User: A tryptophan on a strand, flanked by valines and close to a helix rich in tyrosine and leucine, marks this site on the ribosomal silencing factor RsfS from a Lentisphaerota bacterium.

The target sequence is MRLWNPRRFAAGNPAGRKGATIKPAVLLKKMRAALADRKAEDMLAFDVRRVSDITDYVLLASAGSTPHLRALTEEMERVLEEQGVRQYRISGEPSTGWVVVDCLDVVAHLMLEDKRKYYALEELWERAPRVR

The starting minibinder, 92 residues long, is MSFDEEFEKNFEKYPEEQKEYAKKIKGLSEEELREKLKEFLVEKMPDFEEGSIEFLLERIIEIFEAVKSGKAEKFDSSLFKSEFNKEILEVL

The two are predicted to dock like this:
Amino acid sequence: MRLWNPRRFAAGNPAGRKGATIKPAVLLKKMRAALADRKAEDMLAFDVRRVSDITDYVLLASAGSTPHLRALTEEMERVLEEQGVRQYRISGEPSTGWVVVDCLDVVAHLMLEDKRKYYALEELWERAPRVR
Amino acid sequence: MSFDEEFEKNFEKYPEEQKEYAKKIKGLSEEELREKLKEFLVEKMPDFEEGSIEFLLERIIEIFEAVKSGKAEKFDSSLFKSEFNKEILEVL
Repeated sequence: MRLWNPRRFAAGNPAGRKGATIKPAVLLKKMRAALADRKAEDMLAFDVRRVSDITDYVLLASAGSTPHLRALTEEMERVLEEQGVRQYRISGEPSTGWVVVDCLDVVAHLMLEDKRKYYALEELWERAPRVR
Repeated sequence: MSFDEEFEKNFEKYPEEQKEYAKKIKGLSEEELREKLKEFLVEKMPDFEEGSIEFLLERIIEIFEAVKSGKAEKFDSSLFKSEFNKEILEVL
């Protein structure tokens, strides 16, 4: 049994919000563009809707240093706020070399290059289509 | 088709080196799999917060449950390329 996504099931309409809730594919596109502008490396995005109940999209990006990883993390916070995404959680710390940005419908993994290679998270999603 | 029949159909198609892991996965409940994997991930990732560990755990459980229920036509051999993912299988 999978955890419910309250935004998908319980509310139907987030009545307290002005304007439309951003679609996950559009949010993913904005997150990818922002990471690219900040020089993130080895970016991969997966459409996991047909293979997973956890989320709709998984985004992987590498950072060259801890300060770079921190900057990428801050940029993700900025994008989420700009797009009105109210339910998200950032787990991990740049000092550990791995930060997870969980936006429910999109989960981004920001990692130092050595962590990215060791954990090879893309292997967990190999059967999912890549997002161009 | 029952879950056992779905599992057996795909099992016959697995490469030999993967069949032993598939049998082990089939023989464990979801709760048993979670317990073994959680212990491993916590030990392996002492500097990561629970949220990061839980995301990986849930995905690995999804993969293993797909094997158990016959929704995975084969173990994807790429799951076992990295040293980390090979260690995951060795937990079983």

How should I read the comparisons?

Model: All structures and outcomes here are computed predictions, and none comes from an experiment. Each candidate changes the binder and is compared with the parent sequence, the best design so far, which stays in place unless I say otherwise.

User: Binder Phe48 rests on target Trp98, while binder Glu58 forms a salt bridge with target Arg2 and touches Ile54. Phe48Thr + Glu58Tyr: keep or toss?

Model: Toss; predicted binding worsens. Thr48 only grazes target Ser91 and Gly92, and Tyr58 moves to target Pro6. Losing the aromatic contact, the charge pair or both could be responsible.

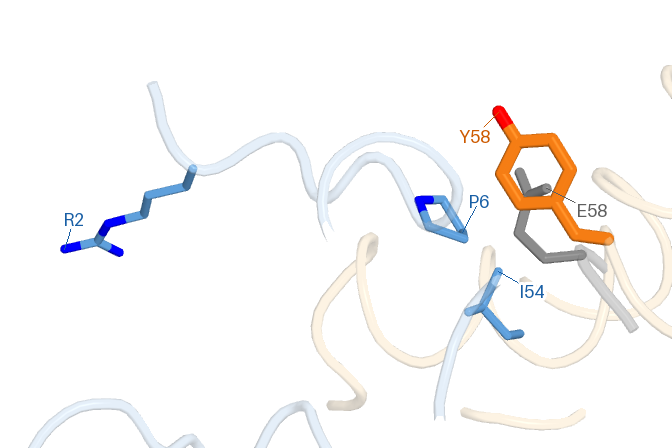
Glu58Tyr near target Arg2, Pro6 and Ile54, with the old side chain gray, the new one orange and target residues blue. In every panel, a dashed line is a polar contact in that particular model; a bond that most other predictions lack is treated as absent in the text.

User: Binder Phe55 lies against target Ile54, Val107, His109 and Trp125, and binder Asp76 sits by the like-charged target Glu126. Is the binder worse after Phe55Glu + Asp76Lys?

Model: Yes, it is predicted to bind worse. Glu55 hydrogen-bonds to target His109 but leaves Val107, and the Lys76 backbone bonds to target Glu126. A carboxylate probably suits that greasy patch poorly, though either change could contribute.

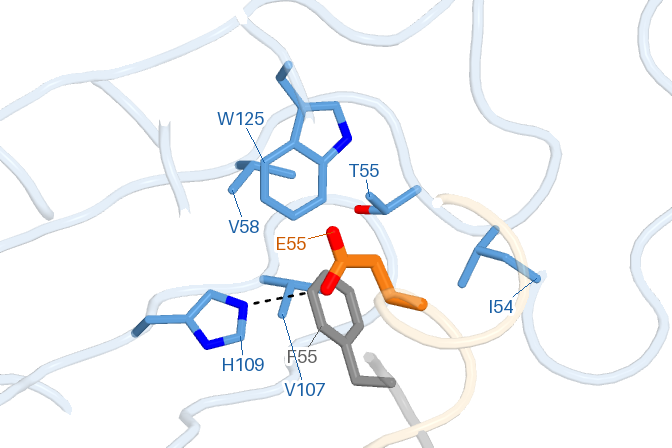
Phe55Glu with target Ile54, Val107, His109 and Trp125.

User: Binder Ile63 touches target Leu124, and binder Asn85 hydrogen-bonds to target Glu123. Is Ile63Glu + Asn85Asp expected to enhance or reduce affinity?

Model: It is expected to reduce it. Glu63 gains a salt bridge with target Arg127 but gives up Leu124, while Asp85 puts a negative charge beside target Glu123. The new charge pair apparently cannot repay those costs.

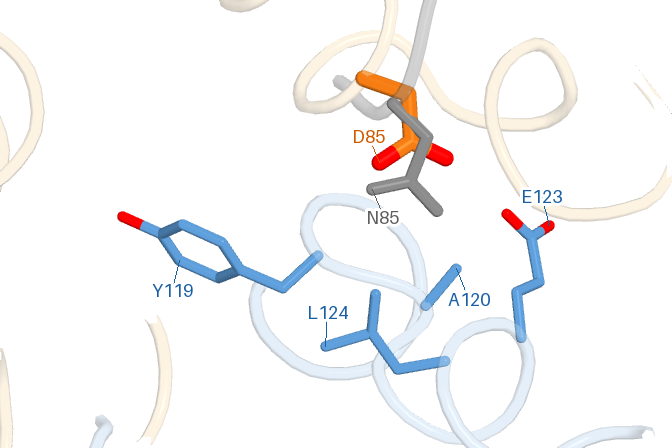
Asn85Asp with target Tyr119, Ala120, Glu123 and Leu124.

User: Again binder Asp76 starts beside target Glu126, and binder Asn85 is bonded to target Glu123. Asp76Lys + Asn85Trp: keep or toss?

Model: Toss; modelled binding worsens. Lys76 makes a backbone hydrogen bond to target Glu126, and Trp85 trades the Glu123 bond for contact with target Leu124. Binder Arg59 and Glu62 also lose hydrogen bonds, so the cost may be spread across the interface.

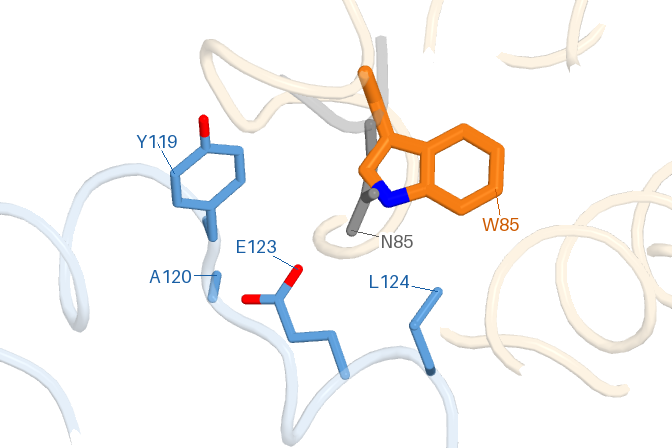
Asn85Trp beside target Tyr119, Ala120, Glu123 and Leu124.

User: Binder Phe80, in a loop, just brushes target Glu123. Does Phe80Ser make a worse binder?

Model: No, predicted binding is about the same, and the parent sequence stays. Ser80 has no lasting target contact, but the ring seems to contribute little in this pose anyway.

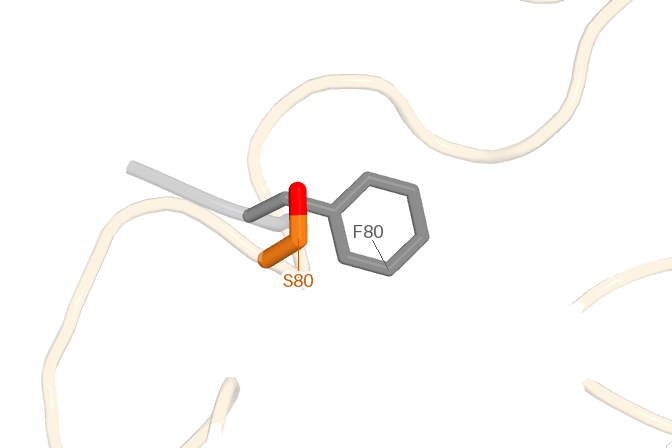
Phe80Ser, with no target residue close enough to be drawn.

User: Binder Ile63 meets target Leu124, and binder Phe84 nestles against target Tyr118 and Tyr119. Should Ile63Met + Phe84Asn enhance or reduce affinity?

Model: It is expected to reduce it greatly. The binder has no reliable placement, so new contacts cannot be read. Removing a ring from the tyrosines is a plausible cause, but Met63 cannot be cleared.

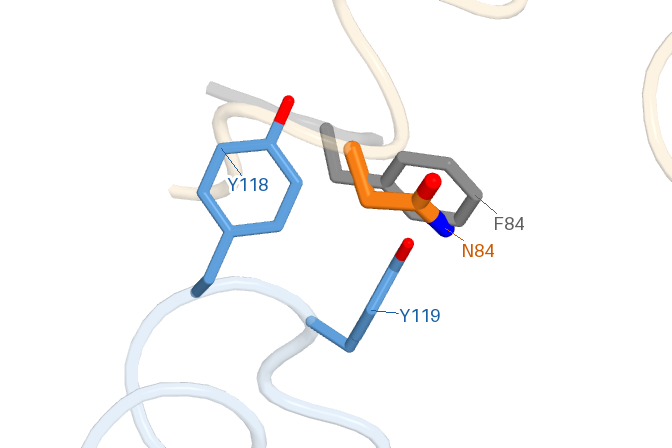
Phe84Asn with target Tyr118 and Tyr119.

User: Binder Glu58 pairs with target Arg2 and touches Ile54. Glu58Lys alone: keep or toss?

Model: Toss; predicted binding worsens. Lys58 keeps target Ile54 and finds a salt bridge with Asp53, but now faces Arg2 with a like charge. Together with the tyrosine candidate, this suggests that pairing with Arg2 is what the position is good for.

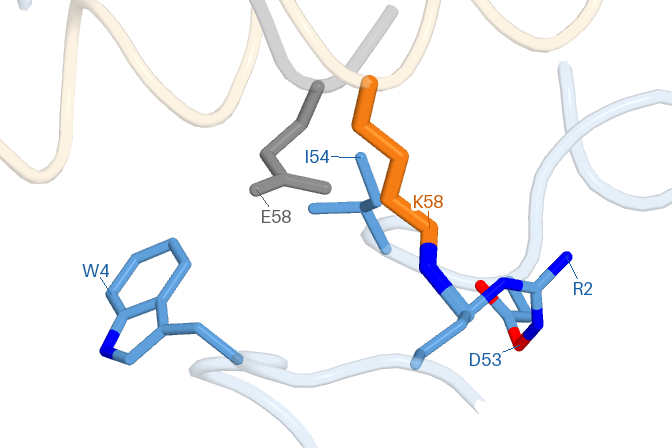
Glu58Lys among target Arg2, Trp4, Asp53 and Ile54.

User: Binder Ser82 hydrogen-bonds to target Glu123 through both backbone and side chain. Is the binder worse after Ser82Lys?

Model: Yes, it is predicted to bind far worse, and its position on the target becomes uncertain. Lysine near a glutamate sounds attractive, but a long side chain may not fit where this loop approaches so closely.

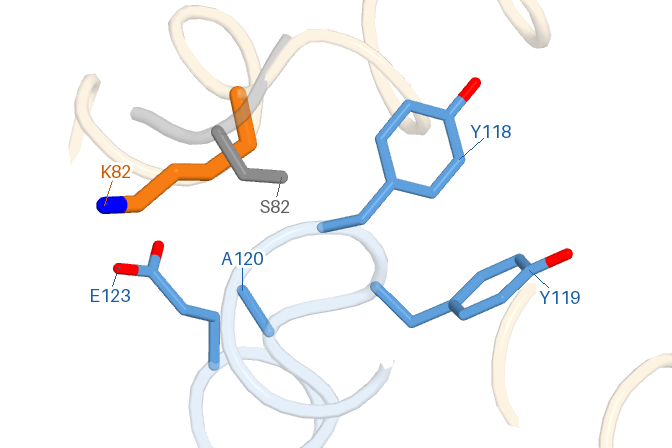
Ser82Lys with target Tyr118, Tyr119, Ala120 and Glu123.

User: Binder Leu79 makes only glancing contact with target Glu123 and Leu124. Is Leu79Met expected to enhance or reduce affinity?

Model: It is expected to enhance it, and this becomes the parent sequence. Met79 reaches target Arg127. Elsewhere, binder Phe48 gains target Lys115 and Tyr119, binder Ser52 meets target Trp98, and binder Phe55 leaves target Ile54, His109 and Trp125. The flexible, unbranched methionine may let the whole binder settle differently.

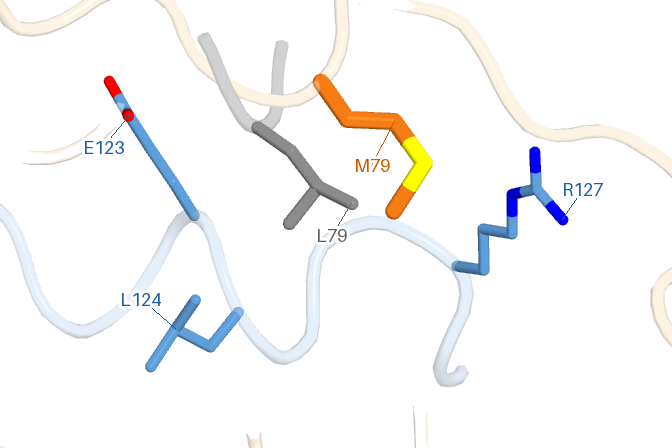
Leu79Met with target Glu123, Leu124 and Arg127.

User: Binder Arg59 lies along target Leu124 and Trp125 and hydrogen-bonds to the backbone of Val51 and Leu124. Arg59Lys: keep or toss?

Model: Toss; computed binding worsens. Lys59 still touches target Leu124 and Trp125, but the backbone bonds vanish. Arginine's broad guanidinium group can probably bridge separate carbonyls in a way lysine's amine cannot.

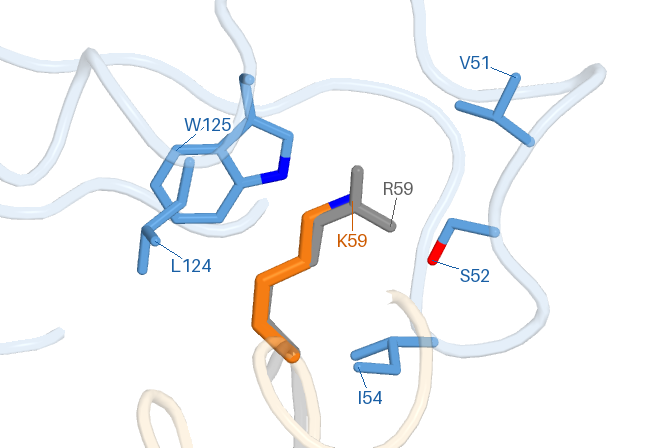
Arg59Lys with target Val51, Leu124 and Trp125.

User: Binder Glu62 hydrogen-bonds to target Ser52 and the backbone of Asp53 and Ile54's loop, close to Asp53's negative charge. Does Glu62Asp make a worse binder?

Model: No, it is predicted to bind about the same, so the parent sequence stays. The shorter Asp62 merely skims target Val51, while binder Asp76 gains a salt bridge with target Arg127. Either the lost bonds are worth little or that gain offsets them.

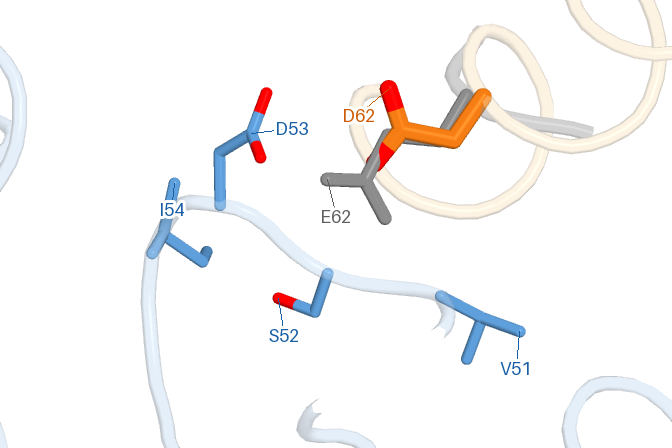
Glu62Asp with target Val51, Ser52, Asp53 and Ile54.

User: Binder Asn85 now bonds to target Glu123 and the backbone of Tyr119 and Ala120. Should Asn85Trp by itself enhance or reduce affinity?

Model: It is expected to do neither, and it is not carried forward. Trp85 keeps the bonds to the target backbone and lies against Ala120, Glu123 and Leu124, perhaps making up for the lost Glu123 bond. That casts suspicion on Asp76Lys in the earlier pairing, although the parent sequence was different then.

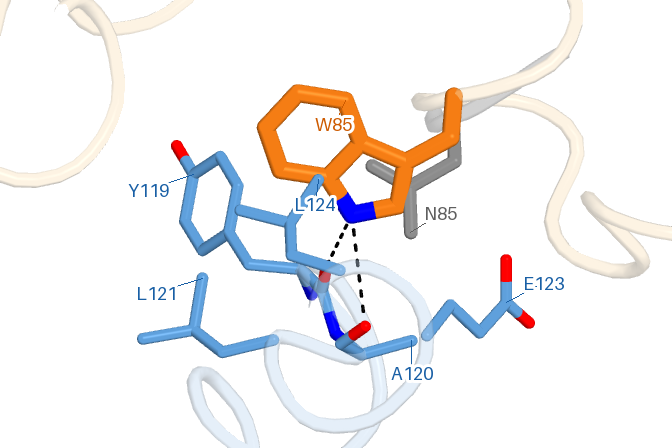
Asn85Trp with target Tyr119, Ala120, Leu121, Glu123 and Leu124.

User: In this parent sequence, binder Phe80 rests on target Leu124. Phe80Lys: keep or toss?

Model: Toss; predicted binding worsens sharply. Lys80 hardly reaches target Glu123, the binder shifts, and its Phe48 loses target Thr96, Lys115 and Tyr119. Serine was tolerated when the ring had little to touch, so the ring may matter more since Leu79Met, or lysine may be particularly disruptive.

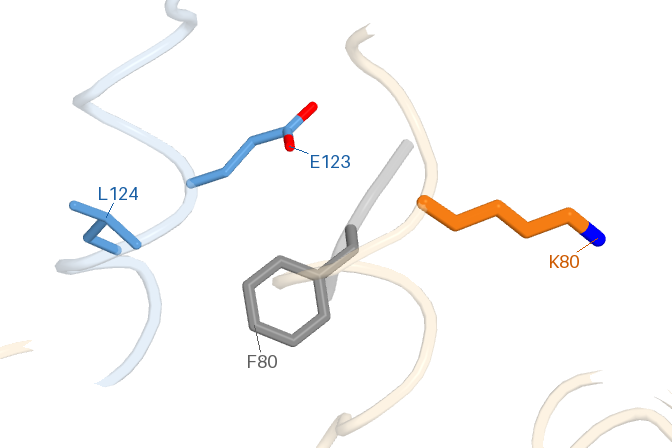
Phe80Lys with target Glu123 and Leu124.

User: Back to binder Glu62, which holds the target loop around Ser52, Asp53 and Ile54. Is the binder worse after Glu62Asn?

Model: Yes, it is predicted to bind far worse. Asn62 bonds to the backbone of target Val51, but the pose moves and binder Phe48 again leaves target Thr96, Lys115 and Tyr119. Since the similarly sized aspartate is tolerated, the negative charge seems to matter. The contacts do not explain why, as nearby target Asp53 is also negative.

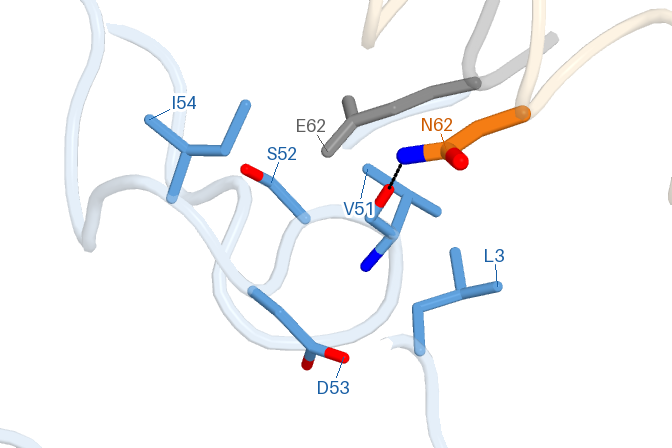
Glu62Asn with target Val51, Ser52, Asp53 and Ile54.

User: Binder Phe55 now contacts target Leu3, Val100, Asp102 and Val107, and binder Phe80 covers target Leu124. Is Phe55Leu + Phe80Lys expected to enhance or reduce affinity?

Model: It is expected to reduce it. Leu55 touches target Arg7, Asp102 and Val107, while Lys80 finds no stable partner. Phe80Lys alone does more damage, so the leucine cannot be assumed harmful.

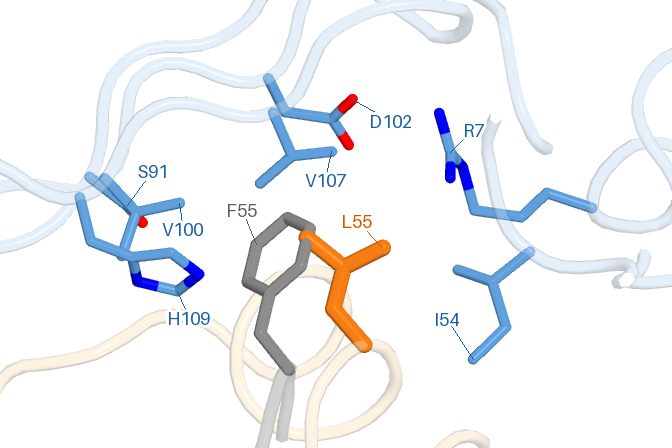
Phe55Leu with target Arg7, Val100, Asp102 and Val107.

User: Binder Ser52 touches target Trp98 and bonds to the backbone of Ser91. Binder Lys74 lies against target Arg127 and bonds to it through its own backbone. Ser52Ala + Lys74Ala: keep or toss?

Model: Keep; predicted binding improves, and both changes join the parent sequence. Ala52 stays on target Trp98, and Ala74 makes no persistent target contact. Binder Asp76 now pairs with target Arg127, and binder Met79 moves to target Leu124. Alanine may suit both its helix and the tryptophan face, while removing the lysine may free Arg127 for the aspartate. The credit cannot be divided.

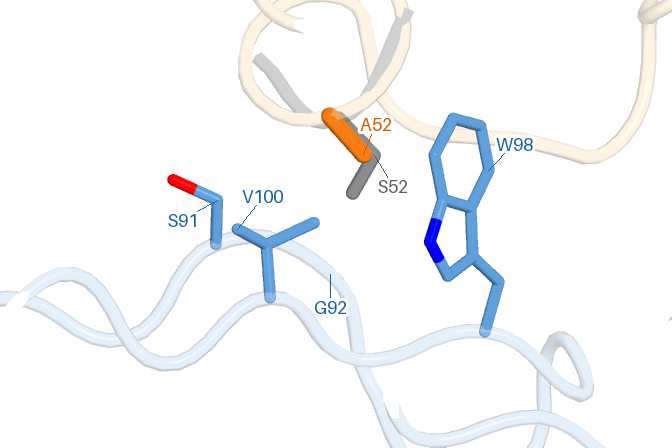
Binder Ser52Ala with target Ser91, Gly92, Trp98 and Val100.

User: Binder Phe55 sits among target Trp4, Val100, Asp102 and Val107, and binder Ile63 touches target Leu124. Does Phe55Lys + Ile63Ala make a worse binder?

Model: Yes, it is predicted to bind far worse. Lys55 forms a salt bridge with target Asp102 and touches Ile54, but leaves the valines. Ala63 loses target Leu124, and the binder shifts. The lost nonpolar contact at one or both positions probably outweighs the charge pair.

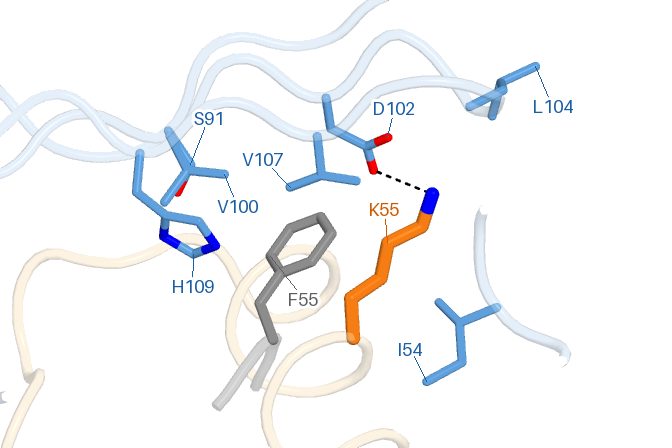
Phe55Lys with target Ile54, Val100, Asp102 and Val107.

User: Binder Ala52 faces target Trp98. Binder Lys81 lies against target Glu123, bonds to it through its backbone and forms a salt bridge with Glu126. Should Ala52Leu + Lys81Val enhance or reduce affinity?

Model: It is expected to reduce it greatly. Leu52 still touches target Trp98 and Val81 keeps the backbone bond, but the salt bridge goes and binder Leu56 loses target Leu121 and Leu124. The bulkier leucine may prop the helix away, the lost charge pair may matter, or both.

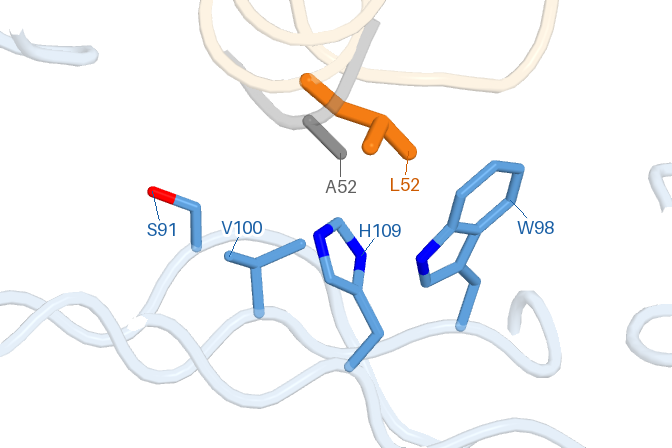
Ala52Leu with target Ser91, Trp98, Val100 and His109.

User: Which design comes out best overall?

Model: The one carrying Ser52Ala + Lys74Ala + Leu79Met. It is predicted to bind far better than the start, with a confidently modelled interface.

Its sequence is MSFDEEFEKNFEKYPEEQKEYAKKIKGLSEEELREKLKEFLVEKMPDFEEGAIEFLLERIIEIFEAVKSGKAEAFDSSMFKSEFNKEILEVL

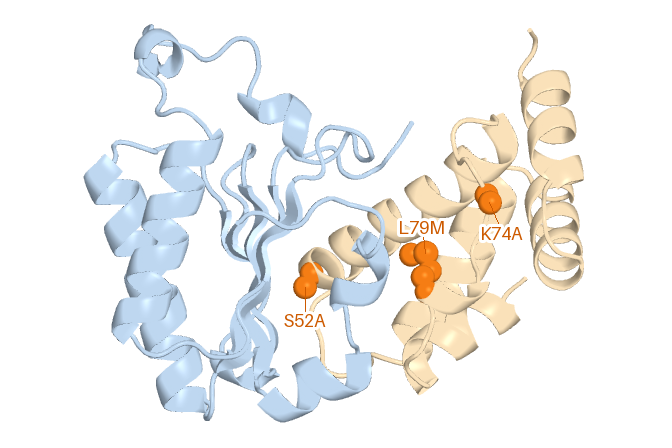
The whole final complex, with the target pale blue, the binder pale orange and side chains that differ from the start as orange spheres.

User: What does this target want from a binder?

Model: The predictions favor nonpolar cover over its exposed hydrophobic patches. Binder Met45, Phe48 and a small Ala52 surround target Trp98, binder Phe55 covers target Val100 and Val107, and binder Phe84 meets target Tyr118 and Tyr119. Binder Leu56, Ile60, Ile63, Met79 and Phe80 converge on target Leu124. Much of the evidence for these positions comes from paired changes, so their individual worth is less certain.

Among polar positions, the predictions favor binder Glu58 opposite target Arg2, Arg59 for its bonds to the target backbone, an acidic residue at 62, and a compact Ser82 beside target Glu123. The best design also pairs binder Asp76 with target Arg127 and binder Lys81 with target Glu126, while binder position 85 accepts asparagine or tryptophan.

They disfavor charged residues at binder positions 55 and 63, lysine at 58, 59, 80 or 82, and asparagine at 62. Several candidates gain a salt bridge and still lose predicted affinity, so what a change displaces deserves as much attention as what it adds.